Side-chain swaps in a minibinder against a bacterial DUF86 domain-containing protein

The site on this bacterial DUF86 domain-containing protein posed a mixed chemical problem. Aromatic and small nonpolar side chains lay among acidic and basic ones on its helices, beside a loop bearing more aromatic rings. A binder had to cover the nonpolar surface while leaving the nearby charges either paired or in water.

Target sequence: MSIKENERDVRDYLNDILEMIEDINKFIEGMSYENLVNDKKTLYAVIRCLEVVGEAVKKIPNSIRDEHSEMPWREIAGMRNKLTHEYFGIDIETIWDTIKEDLPALKEAVSRIITG

Starting sequence of the 66-residue minibinder: SREEIAARLLKEIDIGEKRFLAAVKVVKDAEANGESDEVIQAAKDAADDAHDIWLDSVVAYHRTQQ

The predicted pose of the binder on its target:
């Protein structure tokens, strides 16, 4: 297994994270918390994007995560379980808080990794 | 056209939701019937796949509306 093949795969996962964050921001542009609560299609799109972020984070090597230990990588990797319970339990407040409080920091960290 | 793609995706969302709910019922029935861990896990994997297919179509639809 070559280092260059791993670096390409990691870069793809990092770009997936950035793309999903951009999609989330576009989907909820101009929306309040109450707007999201009342828009199931947008809510499900956001949930899926967050799930993809969590799966992509699982694929980032520990060597990279250790260089960015300020990020809660384990919590982000567990996004699917955090946001939904047994397929029907949706924690909209946690979704909203994740978007507003956690995603900006994740975007910044991932951007530094890509450019570094 | 974008309008034709969006209309197709709305139908896919409806089909995907129905398939997801059916897959969840298979999981619930397997648990209630005391099926083996292997059977229950296979049903859960199928429900996860159906969930991903359904919600991927929802994301694709939203992208056509941007």
């Amino acid at each position: 297994m070559s280092i260059k093949e791993n670096e390409r795969d990691v870069r793809d996962y990092l770009n997936d994270i950035l793309e999903m964050i951009e999609d989330i921001n576009k989907f909820i542009e101009g929306m309040s918390y109450e707007n999201l609560v009342n828009d199931k299609k947008t809510l499900y799109a956001v949930i899926r994007c967050l799930e993809v972020v969590g799966e992509a984070v699982k694929k980032i090597p520990n060597s990279i995560r250790d260089e960015h230990s300020e990020m809660p990588w384990r919590e982000i990797a567990g996004m699917r379980n955090k946001l939904t319970h047994e397929y029907f339990g949706i924690d909209i407040e946690t979704i909203w808080d994740t978007i507003k409080e956690d995603l900006p920091a994740l975007k910044e960290a991932v951007s530094r990794i890509i450019t570094g | 056209s974008r309008e034709e793609i969006a209309a197709r995706l709305l139908k896919e969302i409806d089909i995907g939701e129905k398939r997801f709910l059916a897959a969840v019922k298979v999981v619930k029935d397997a648990e209630a019937n005391g099926e083996s861990d292997e059977v229950i896990q296979a049903a859960k994997d199928a429900a996860d796949d159906a969930h991903d297919i359904w919600l991927d179509s929802v994301v694709a639809y939203h992208r056509t509306q941007q």

All structures and binding outcomes described here were computed, and none came from measurement. Each design was made from the best one so far, called the working design.

The first design combined W to A at position 54 with H to Y at position 62, both in the binder's second helix. Predicted affinity after these swaps stood far below that of the starting design. W54 had rested against target Y44, while H62 had lain among target F27, K41, T42 and A45, hydrogen bonding to T42. The variant could not be placed reliably, and neither swap could be blamed alone.

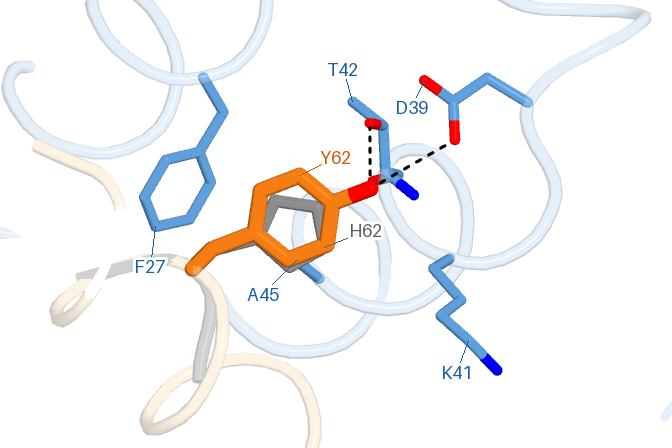
H to Y at binder position 62, with the old side chain gray, the new one orange, and target F27, K41, T42 and A45 blue. Dashes in these pictures mark polar contacts in a single prediction; the text goes by what most predictions agree on, which may be fewer bonds.

The second design swapped V to Y at position 58 in the same helix. Against the target, this form was predicted to perform better, and it became the working design. Like valine, tyrosine touched target K41, Y44 and A45, and binder L55 now reached target I47. The larger side chain may have covered this patch more fully.

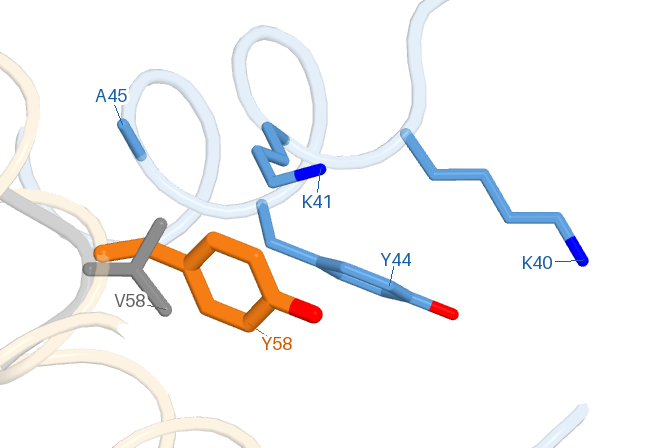
V to Y at binder position 58, with target K41, Y44 and A45.

With D to P at position 48 and L to I at position 55 in place, modelled binding was far weaker than for the working design. Binder D48 had hydrogen bonded to target Y87, and L55 had met target Y44, I47 and R48. No dependable complex emerged. Proline may have distorted the second helix, but its effect was not separated from that of isoleucine.

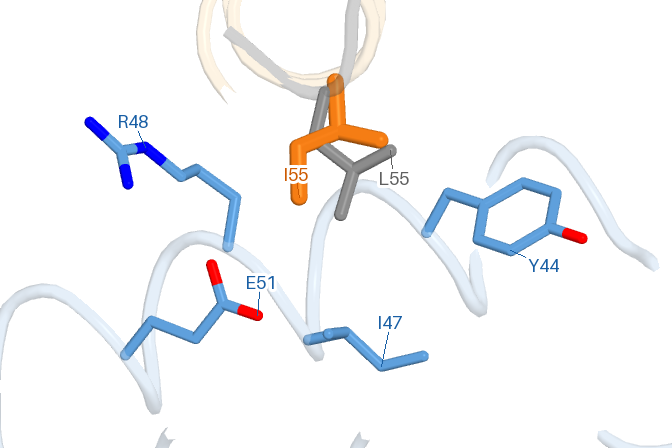
L to I at binder position 55, with target Y44, I47, R48 and E51.

Swapping Y to Q at position 58 seemed to hurt predicted binding. Glutamine stayed against target Y44 and A45 but lost target K41, suggesting that contact with this lysine was useful. Tyrosine was retained.

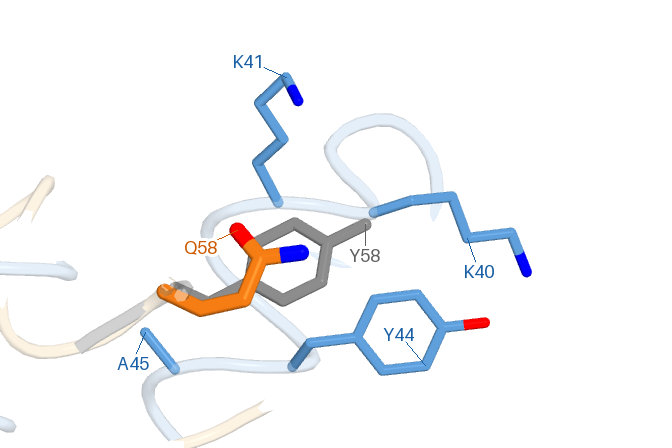
Y to Q at binder position 58, with target K41, Y44 and A45.

When L to F was introduced at position 21 in the first helix, the binder was expected to bind about equally well. Leucine had only grazed target F88, whereas phenylalanine lay against it. The fuller contact brought no evident benefit, and leucine stayed.

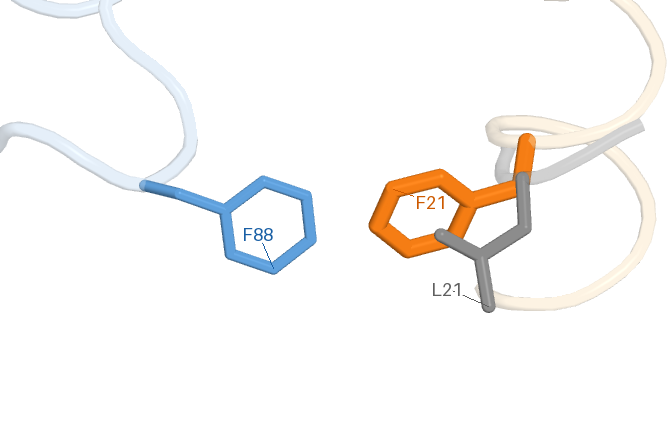
L to F at binder position 21, with target F88.

Together, F to L at position 20 and H to R at position 62 strongly disfavored computed binding. Binder F20, in the first helix, had met target Y87, and H62 had hydrogen bonded to target T42. Arginine would bring positive charge near target K41, and leucine would remove an aromatic pairing, but without a trustworthy bound structure both explanations remained conjecture.

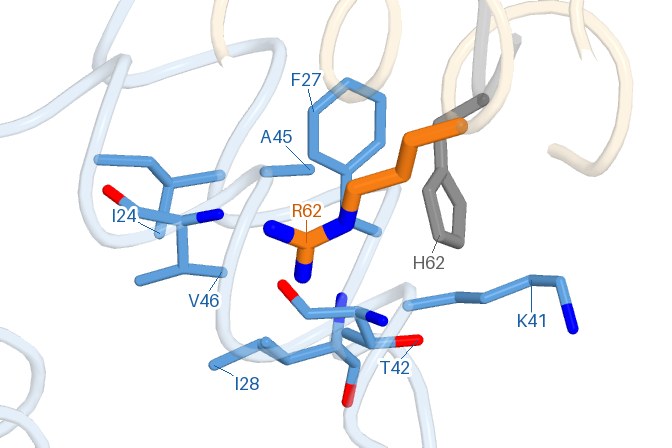
H to R at binder position 62, laid onto the earlier design's pose, with target F27, K41, T42 and A45.

Predicted affinity after H to R at position 51, in the second helix, stood far above that of the working design. Histidine had scarcely reached target E51 and R80. The longer, positively charged arginine formed a salt bridge with target E51, which apparently outweighed both its closeness to the like charge of target R80 and the loss of contact between binder L55 and target I47. Binder L10 also gained contact with target K41. The swap was carried forward alongside Y58.

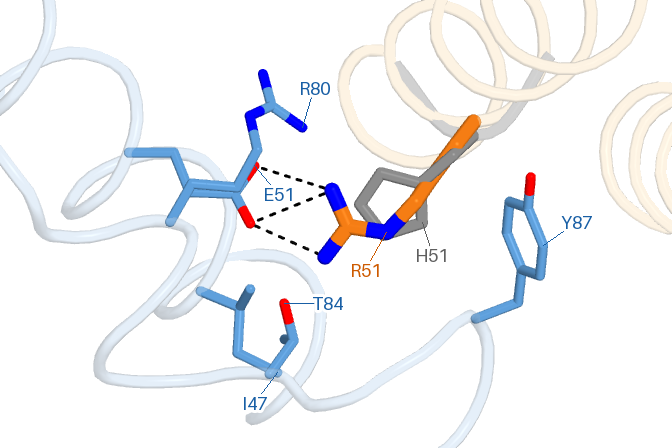
H to R at binder position 51, with target E51, R80 and Y87.

The design with S to L at position 57 performed on a par with the working design in the predictions. Neither residue at this second-helix position made lasting contact with the target, so the added nonpolar surface probably had nothing to cover. Serine was kept.

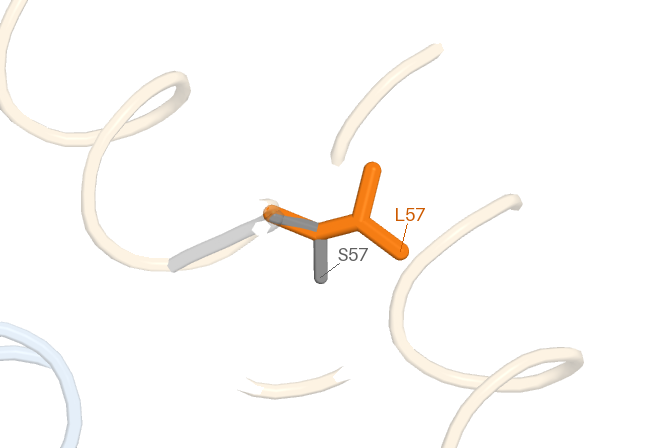
S to L at binder position 57, with no target residue near enough to be drawn.

With L to V at position 55, computed binding was far weaker. Valine still touched target Y44 and R48, but binder H62 lost its hydrogen bond to the backbone of target T42, and binder L10 left target K41. The shorter, beta-branched side chain may have filled this central space less well and altered the seating of the helix.

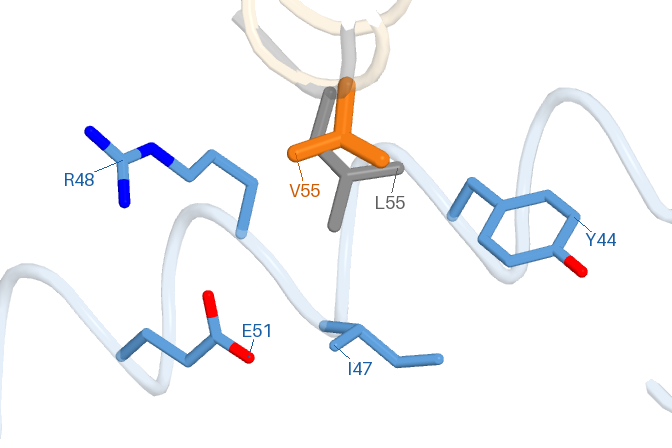
L to V at binder position 55, with target Y44, I47, R48 and E51.

Swapping Y to I at position 58 seemed not to matter for predicted binding. Isoleucine covered the same target residues, K41, Y44 and A45, so a ring appeared unnecessary. Contacts from binder L10 to target K41 and from binder R63 to target E19 disappeared without evident cost. The working design was unchanged.

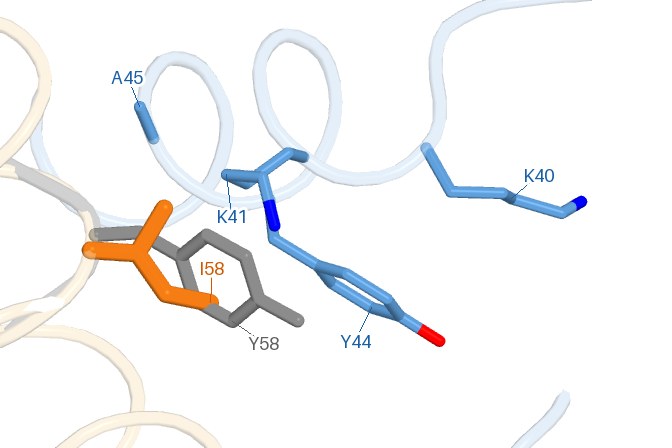
Y to I at binder position 58, with target K41, Y44 and A45.

When F to L at position 20 was paired with V to K at position 59, the binder was expected to bind worse. Leucine preserved the contacts with target Y87 and F88. In the second helix, V59 had nestled among target F27, A45, R48 and C49; lysine lost A45, reached target M20 and brought its charge close to R48. Repulsion in a largely nonpolar pocket was a plausible cause, although the swaps were not tested separately. New contacts from binder R51 and W54 to the target loop did not compensate.

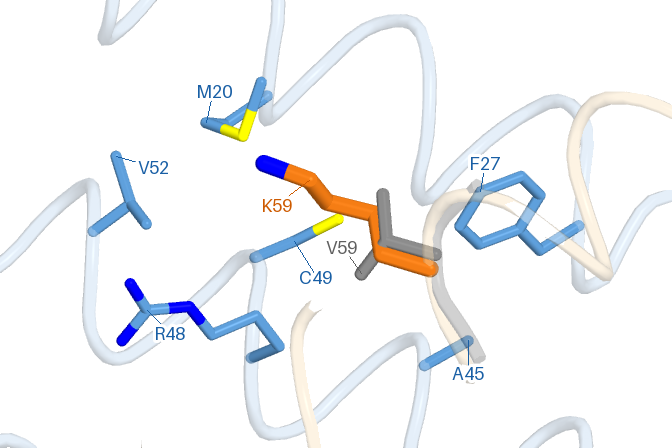
V to K at binder position 59, with target M20, F27, A45, R48 and C49.

V to A at position 24, in the first helix, disfavored modelled binding. Valine had spanned target Y87 and F88, whereas alanine reached only F88. A single methyl group was probably too small to cover both rings.

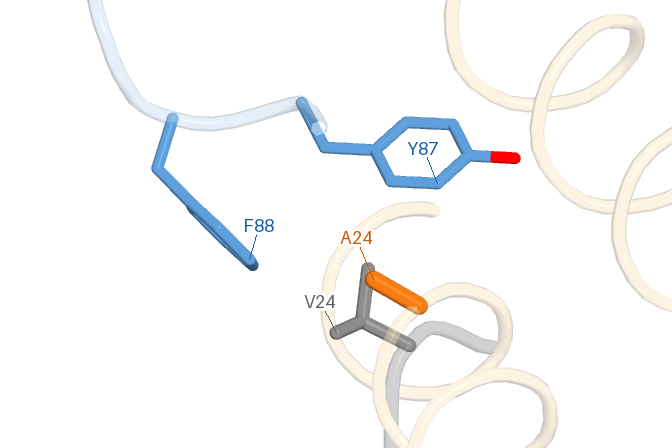
V to A at binder position 24, with target Y87 and F88.

Predicted affinity after L to M at position 21 and R to A at position 51 stood far below that of the working design. Methionine did not maintain leucine's contact with target F88. Alanine touched target Y87 but could not pair with target E51, and binder A47 lost Y87. The missing salt bridge fitted the earlier gain from arginine, though methionine may have contributed to the drop.

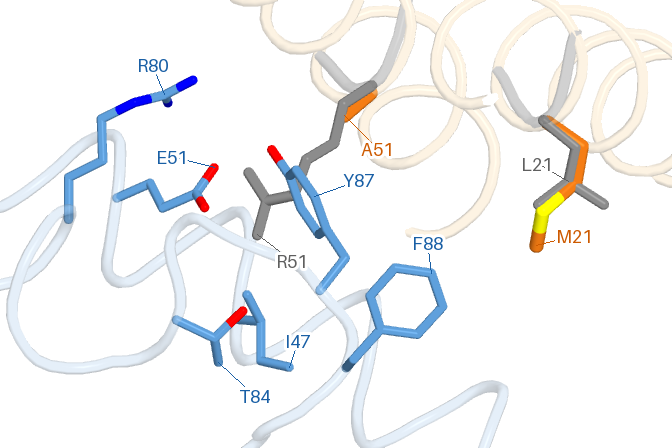
R to A at binder position 51 and L to M at position 21, with target E51, R80, Y87 and F88.

Against the target, the form with W to V at position 54 was predicted to perform far worse. Tryptophan had leaned on target Y44, while valine found no stable partner. This single swap suggested that the broad indole ring was important, consistent with the first design, which had also removed it.

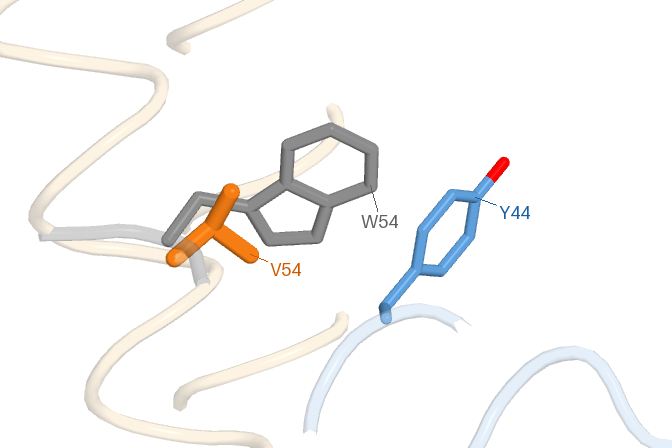
W to V at binder position 54, with target Y44.

With Y to E at position 58 and H to L at position 62 in place, modelled binding was stronger, and both swaps entered the working design. Glutamate gave up target A45 but kept Y44 and formed a salt bridge with K41. Leucine lost the hydrogen bonds to target T42 while still lying against F27, K41 and A45. The charge pair, a better nonpolar match, or both could have supplied the gain.

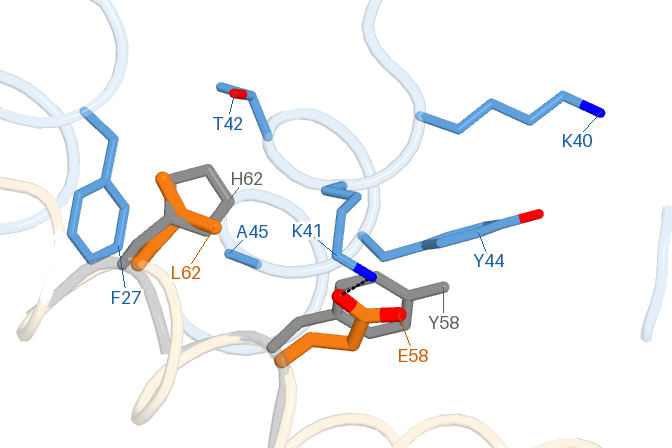
H to L at binder position 62 and Y to E at position 58, with target F27, K41, T42, Y44 and A45.

Swapping E to V at position 58 seemed to make little difference to computed binding. Valine exchanged the salt bridge and the contact with target Y44 for nonpolar contact with target K41 and A45. The charge pair thus appeared replaceable, hinting that L62 mattered in the preceding gain. Glutamate was retained.

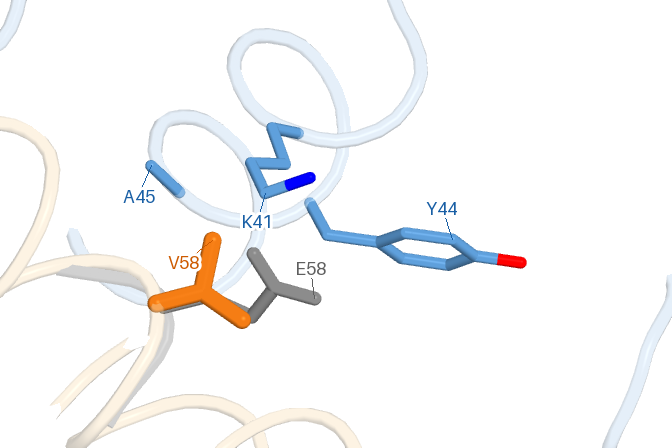
E to V at binder position 58, with target K41, Y44 and A45.

When D to A was made at position 52 in the second helix, the binder was expected to bind about as well as before. Aspartate had formed salt bridges with target R48 and R80 while sitting near the like charge of target E51. Alanine merely brushed R48, but binder D48 now paired with target R80. That new pair and the relief of repulsion may have offset the loss. The swap was not adopted.

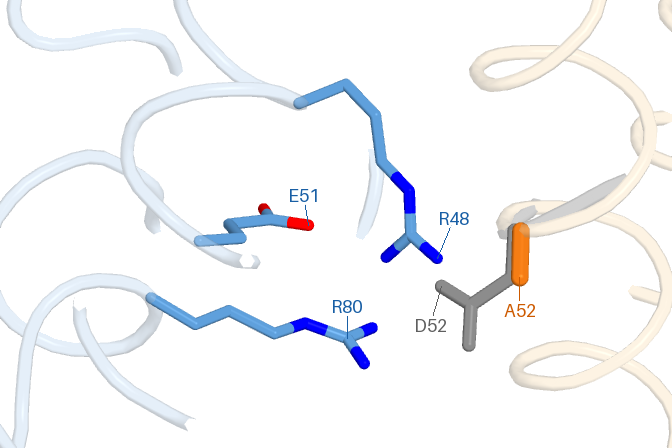
D to A at binder position 52, with target R48, E51 and R80.

The best design overall carried R51, E58 and L62 in place of the original H51, V58 and H62. It was predicted to bind far better than the starting design, with a confidently modelled interface.

Final sequence: SREEIAARLLKEIDIGEKRFLAAVKVVKDAEANGESDEVIQAAKDAADDARDIWLDSEVAYLRTQQ

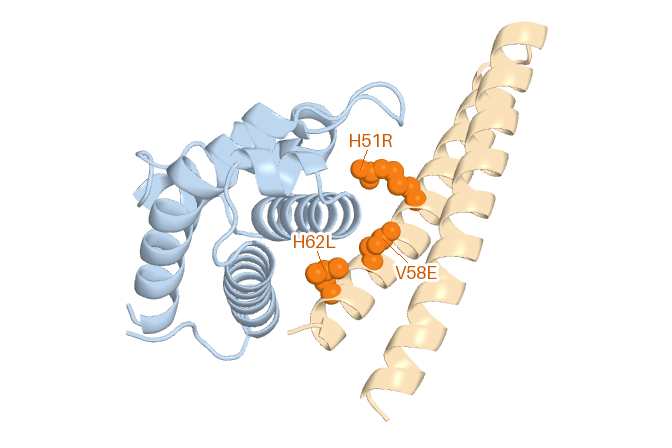
The whole final complex, with the target pale blue, the binder pale orange, and side chains that differ from the start as orange spheres.

The predictions favored a binder whose second helix carried most of the interface. Arginine at position 51, paired with target E51, gave the clearest single gain. Tryptophan was favored at 54 against target Y44, leucine at 55 against target Y44 and R48, and probably a nonpolar residue at 59 beside target F27 and C49. Position 58 accepted varied side chains that reached target K41, although tyrosine outperformed valine in the starting background. Leucine suited position 62 without hydrogen bonding to target T42. On the binder's first helix, F20, L21 and V24 covered the aromatic target loop, with position 24 needing more bulk than alanine. Positions 21, 52 and 57 tolerated the single swaps tried.

The predictions argued against shrinking binder residues 24, 54 or 55. Proline at 48, alanine at 51, lysine at 59, and tyrosine or arginine at 62 also appeared only in designs with weaker predicted binding, but each came with a second swap, so the case against them was less certain.